Engineer: What surface does the binder cover on this target, a hemerythrin domain-containing protein from Ignavibacteriota?

Target: MFTLLSMYEVRQIQTEIQRNAAHFLLMETEDPIEILKSEHNEALEKLALLENAVLSISTSGFSAEAFQNIALAIRFLDSEFRNHDRKEEEFLFPLVEKHVSGPPAVMRSEHRSLWNAFGQLCQIVRDVEEGKLHGKVIAELIQTSRTVITLLRHHIEKENTVFFPLTKRLLTATEYKHLQQQFQSAH

Starting binder: MSKKIEILFDYIILLYYSDDLTEDKMKEIRKLIEEIKEEVPKEELEKYLSDEDVQKKLPEEIREILKNR

Analyst: A largely nonpolar, helical patch including P103, V106, M107, V162 and L166, bordered by charged K158 and R169. The binder, 69 residues long, lays its first helix across it; residues numbered 100 or above are the target's. All structures and binding effects here are computed and would need experimental confirmation.

Engineer: What does E6A+Y11P+L14Q+L15I do?

Analyst: The model finds it far less likely to bind, with no reliable placement. Originally, E6 pairs with R169, while Y11, L14 and L15 cover the region around P103 and V106. Proline may disrupt the first helix, and glutamine is polar for this surface, but their effects cannot be separated.

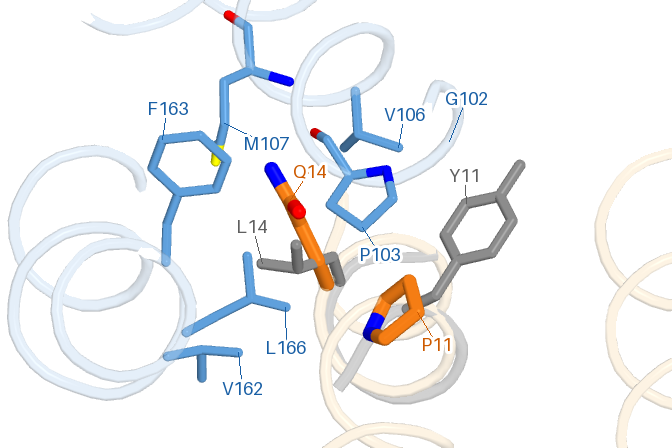
Y11P+L14Q laid onto the earlier pose near target P103, V106 and M107, with old side chains gray, new ones orange and target residues blue. The close-ups each come from a single predicted structure, whose polar contacts are dashed; the text goes by what most predictions agree on, which may be fewer bonds.

Engineer: And I7M+L14M?

Analyst: Predicted binding is much less likely, and the pose is uncertain. I7 normally rests against V100, L166 and L170, and L14 against P103, M107, K158 and V162. Both stay hydrophobic, so shape may matter.

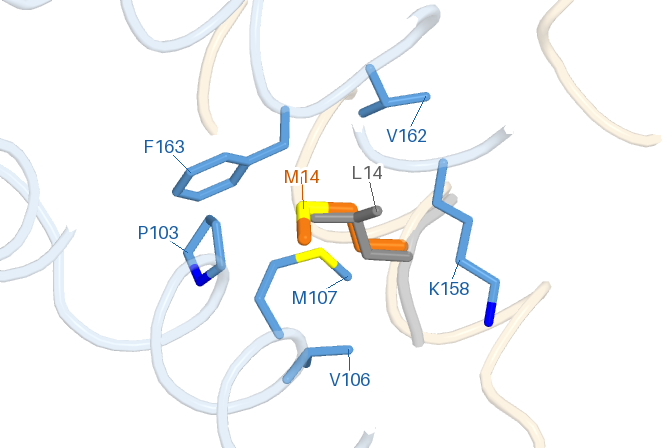
L14M beside target P103, M107 and V162.

Engineer: What about I7M+D19N?

Analyst: This is far less likely to bind, by the model. M7 loses L170, and Y11 loses V106. In the loop after the first helix, N19 removes a like charge near E110 but only grazes L151, where D19 sits snugly. Lost packing may outweigh the electrostatic relief.

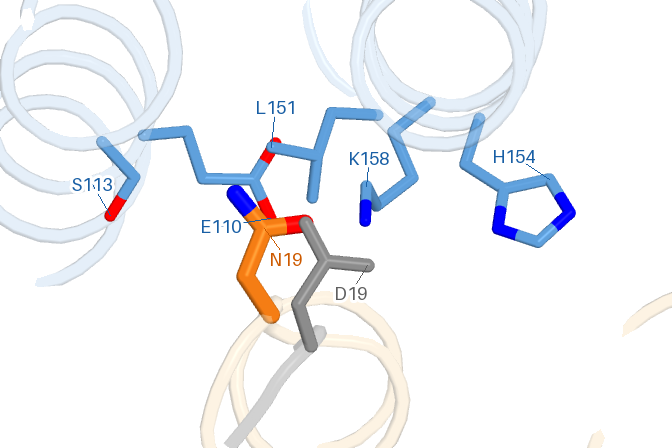
D19N near target E110, L151 and H154.

Engineer: How does L14F+D19Q fare?

Analyst: Its modelled chance of binding drops sharply, and no dependable pose emerges. A rigid ring may fit poorly in leucine's place, though D19's contact with L151 is also at stake.

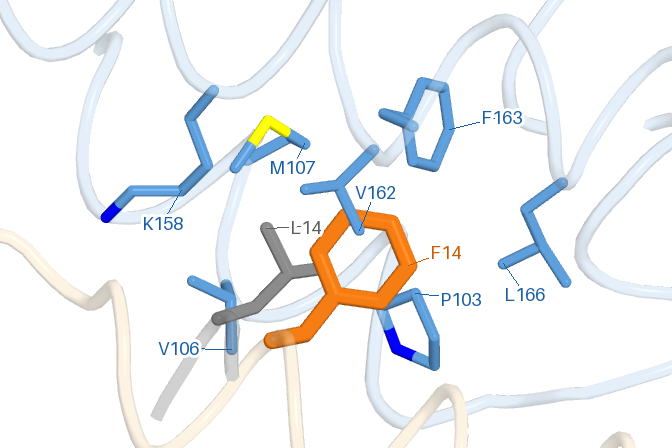
L14F among target P103, M107 and V162.

Engineer: And D10A+K47E?

Analyst: The model rates it more likely to bind, making it the working design. A10 keeps L166 but gives up V162 and a salt bridge to R169, and I7 loses L166. Position 47, in the third helix, has no stable target contact. Those losses don't explain the gain; perhaps alanine suits a helix against nonpolar L166 better than aspartate does.

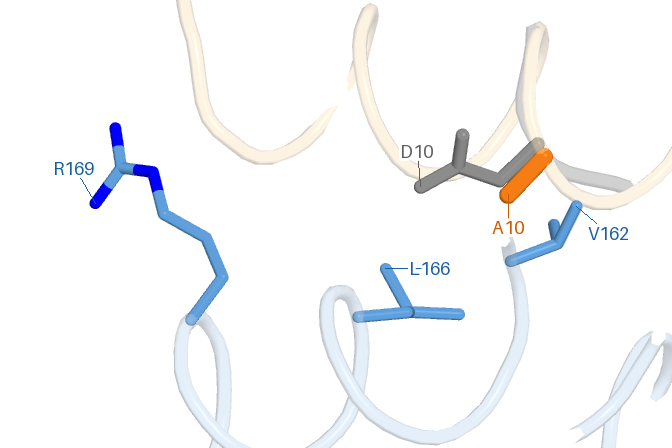
D10A beside target V162, L166 and R169.

Engineer: From there, what about I7T+Y11F+L14V+D19E?

Analyst: Binding becomes far less likely in the prediction, with no trustworthy pose. Threonine adds polarity by V100, phenylalanine drops a hydroxyl, valine shortens the central leucine, and glutamate lengthens a residue that now hydrogen-bonds to H154. Any could contribute.

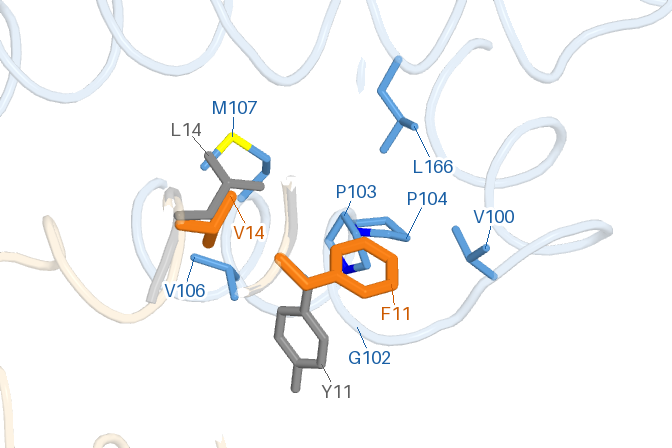
Y11F+L14V laid onto the earlier pose near target P103, V106 and M107.

Engineer: What happens with E6L+Y17L+E52P+K57M?

Analyst: By the model, it is much less likely to bind. L6 reaches L166 but cannot form the R169 salt bridge. L17 touches K158 without the former backbone hydrogen bond, and D19 loses L151 and H154, although S18 gains hydrogen bonds to E110 and K158. M57 only skims the target, and P52 may disturb the fourth helix.

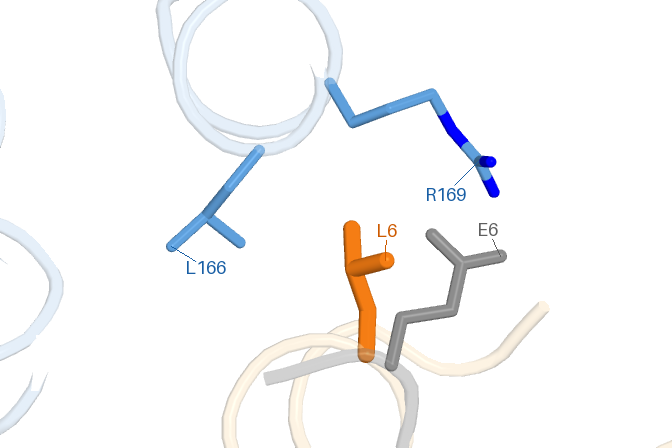
E6L beside target L166 and R169.

Engineer: And Y11V+L14M?

Analyst: The predicted likelihood of binding falls steeply. V11 keeps P103 but loses G102 and V106, while M14 trades V106 and K158 for F163. L15 also leaves V106, so uncovering that nonpolar residue may be costly.

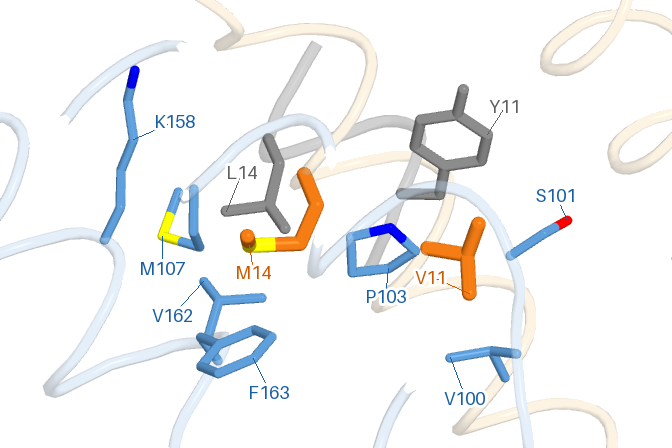
Y11V+L14M near target P103, M107 and F163.

Engineer: What does I7R+L15Y give?

Analyst: A design far less likely to bind, by the model, and posed differently. The contacts of I7 with V100 and L170, and of L15 with V106, have no lasting replacement. A long, charged arginine probably suits that nonpolar site poorly.

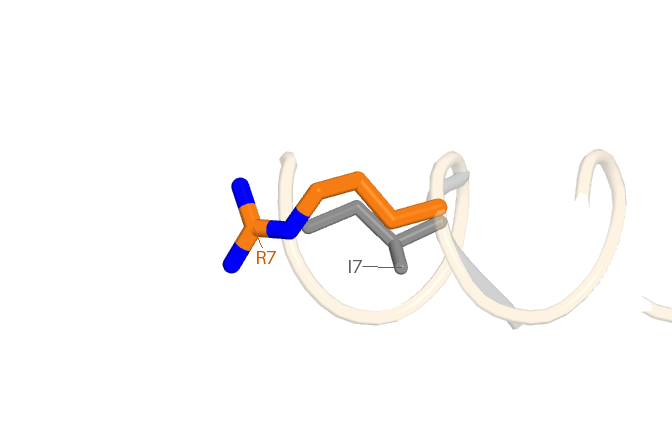
I7R with the old binder laid onto the new pose, and no target residue close enough to draw.

Engineer: How about Y11W+K57M?

Analyst: The model judges it less likely to bind. W11 retains G102 and P103 but exchanges V106 for V100, while position 57 stays peripheral. Tyrosine's ring may fit this stretch better than the larger indole.

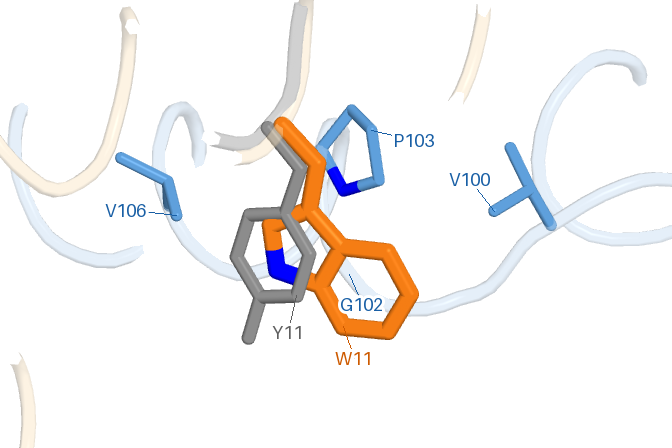
Y11W beside target V100, G102, P103 and V106.

Engineer: And A10L+Y17E?

Analyst: Binding is less likely, according to the model. L10 adds V162, P165 and R169, and E17 keeps the backbone bond to K158. But I7 loses V100, and both Y11 and L15 lose V106. Extra bulk may lever the helix away from that side.

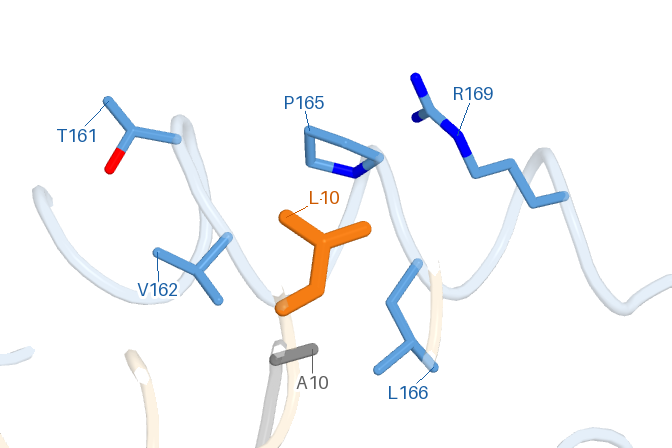
A10L among target V162, P165, L166 and R169.

Engineer: What about K3I+L21F?

Analyst: It is about as likely to bind, by the model, so the working design stays. Early in the first helix, I3 removes a like charge beside R169 and adds L170, without evident benefit. Loop position 21 has no regular target contact either way.

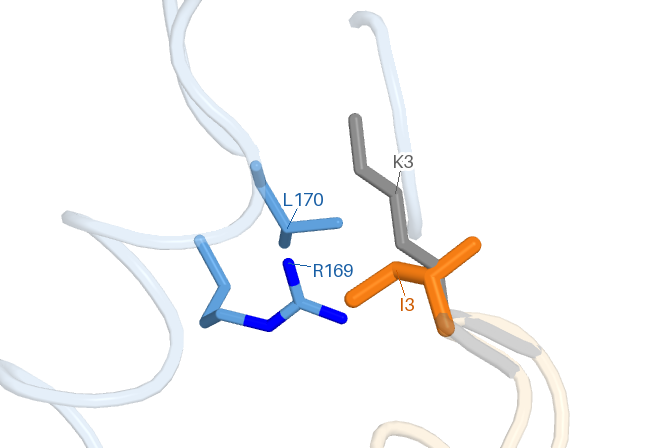
K3I beside target R169 and L170.

Engineer: And I7A+Y17K+E39I+E46M?

Analyst: This is more likely to bind in the model and becomes the working design. A7 only brushes V100, P103 and L166, giving up isoleucine's closer packing. K17 keeps the backbone bond to K158 and also lies against it, while D19 no longer sits close to E110. Positions 39 and 46, in the second and third helices, have no persistent target contact. A smaller residue 7 might let the helix settle, but no mutation can be credited alone.

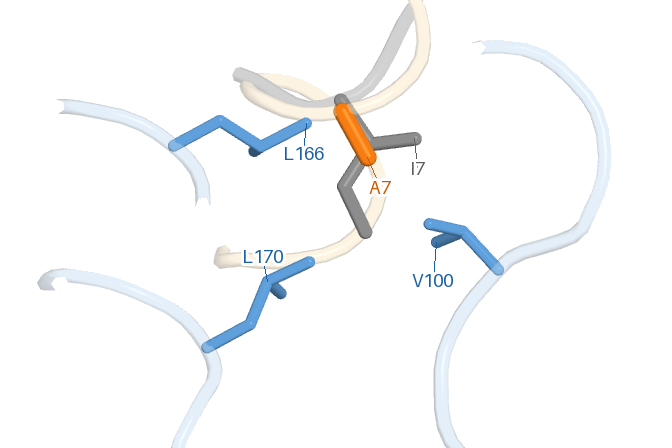
I7A near target V100, L166 and L170.

Engineer: On that background, what does K17L+I65M do?

Analyst: Predicted binding is essentially unchanged, and neither mutation is kept. L17 preserves both interactions with K158, and position 65, in the fifth helix, holds no target contact. A backbone bond needs no particular side chain, which may explain the tolerance.

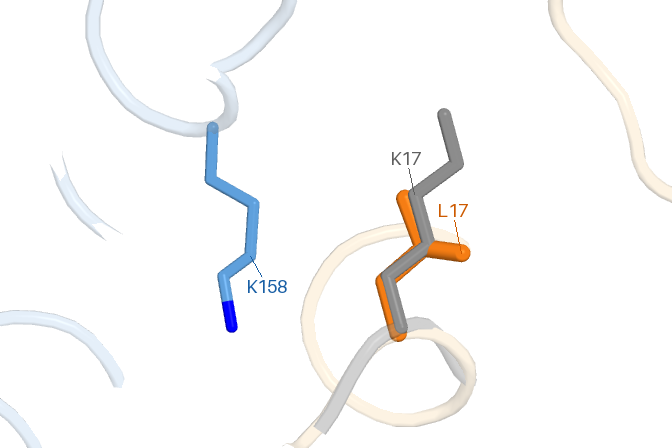
K17L beside target K158.

Engineer: And A10S+L14F?

Analyst: The model makes binding far less likely and cannot place the binder securely. Serine brings a hydroxyl toward L166, and phenylalanine may crowd the site between P103 and V162. Both designs containing L14F lack a reliable pose, though neither isolates it.

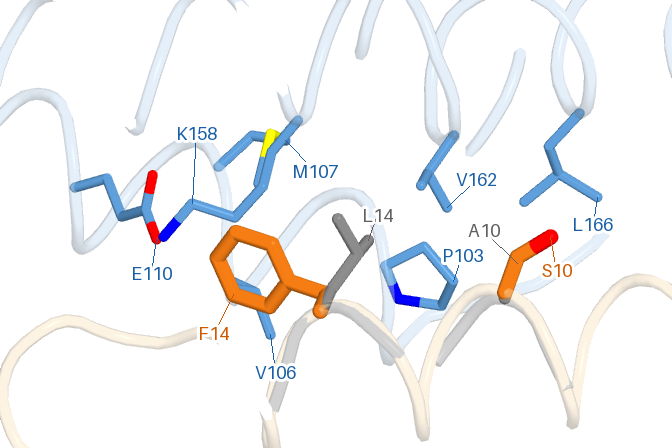
A10S+L14F laid onto the earlier pose near target M107, V162 and L166.

Engineer: What about E6G+S18H?

Analyst: It comes out much less likely to bind in the model. G6 loses the salt bridge and may loosen the helix, and K3 also leaves R169. In the loop, H18 has only glancing contact, as serine does. That points tentatively to position 6.

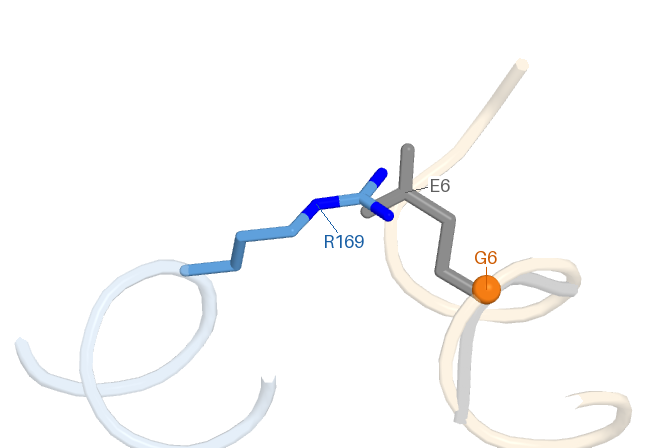
E6G near target R169.

Engineer: How does K3L+F9I+E38K+I39E do?

Analyst: Its predicted chance of binding is far lower. L3 still meets R169, and the other positions have no consistent target contact. Yet K17's backbone bond and D19's hold on L151 and H154 disappear, while S18 bonds to E110 and K158. The mutated residues' own contacts don't explain this rearrangement.

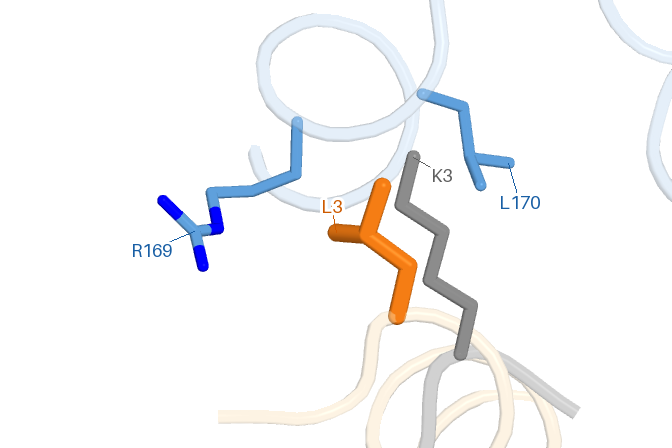
K3L beside target R169 and L170.

Engineer: And M1Y+E6Y+Y11S+K17Q?

Analyst: By the model, binding is much less likely, and the pose shifts. Y6 meets P165, L166 and R169 without a salt bridge, and little S11 retains only P103. Q17 keeps just the backbone bond to K158, while Y1 loses a faint touch on R169. Losing both the charge pair and the ring at 11 plausibly matters.

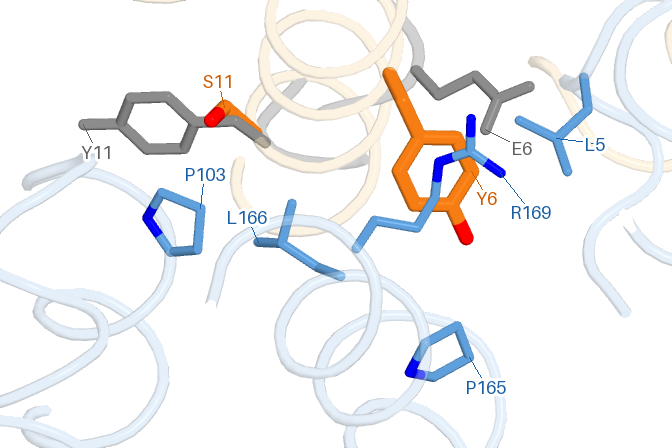
E6Y+Y11S near target P103, L166 and R169, with the old binder laid onto the new pose.

Engineer: Which design is best overall?

Analyst: The one carrying I7A+D10A+Y17K+E39I+E46M+K47E. It is predicted to be more likely to bind than the start, with a confidently modelled interface.

Final binder: MSKKIEALFAYIILLYKSDDLTEDKMKEIRKLIEEIKEIVPKEELMEYLSDEDVQKKLPEEIREILKNR

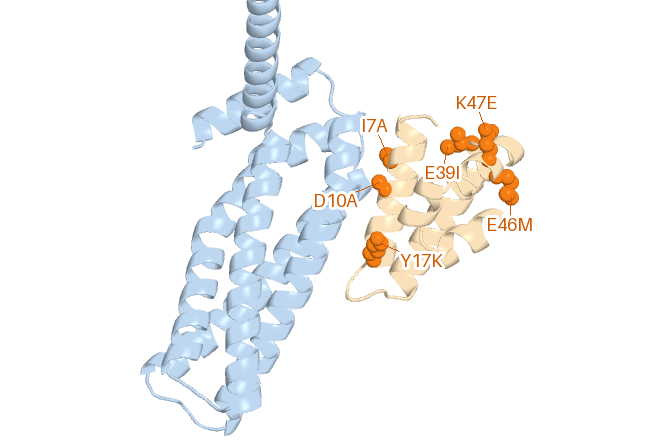
The final complex, with the target pale blue, the binder pale orange and side chains that differ from the start as orange spheres.

Engineer: So what does this target want from a binder?

Analyst: The predictions favor a helix with leucine at 14 against P103, V106, M107 and V162, tyrosine at 11 over G102, P103 and V106, and leucine at 15 on V106. Small alanines are favored at 7 and 10, near L166. At the edges, glutamate at 6 pairs with R169, the backbone at 17 bonds to K158, and aspartate at 19 meets L151 and H154. Positions 3 and 17 accept some variation.

Since every design combines mutations, individual preferences remain inferences. The predictions argue against replacing E6, Y11, L14, L15 or D19, putting long side chains at 7 or bulk at 10, introducing proline or glycine into helices, and gaining contacts elsewhere at the cost of uncovering V106.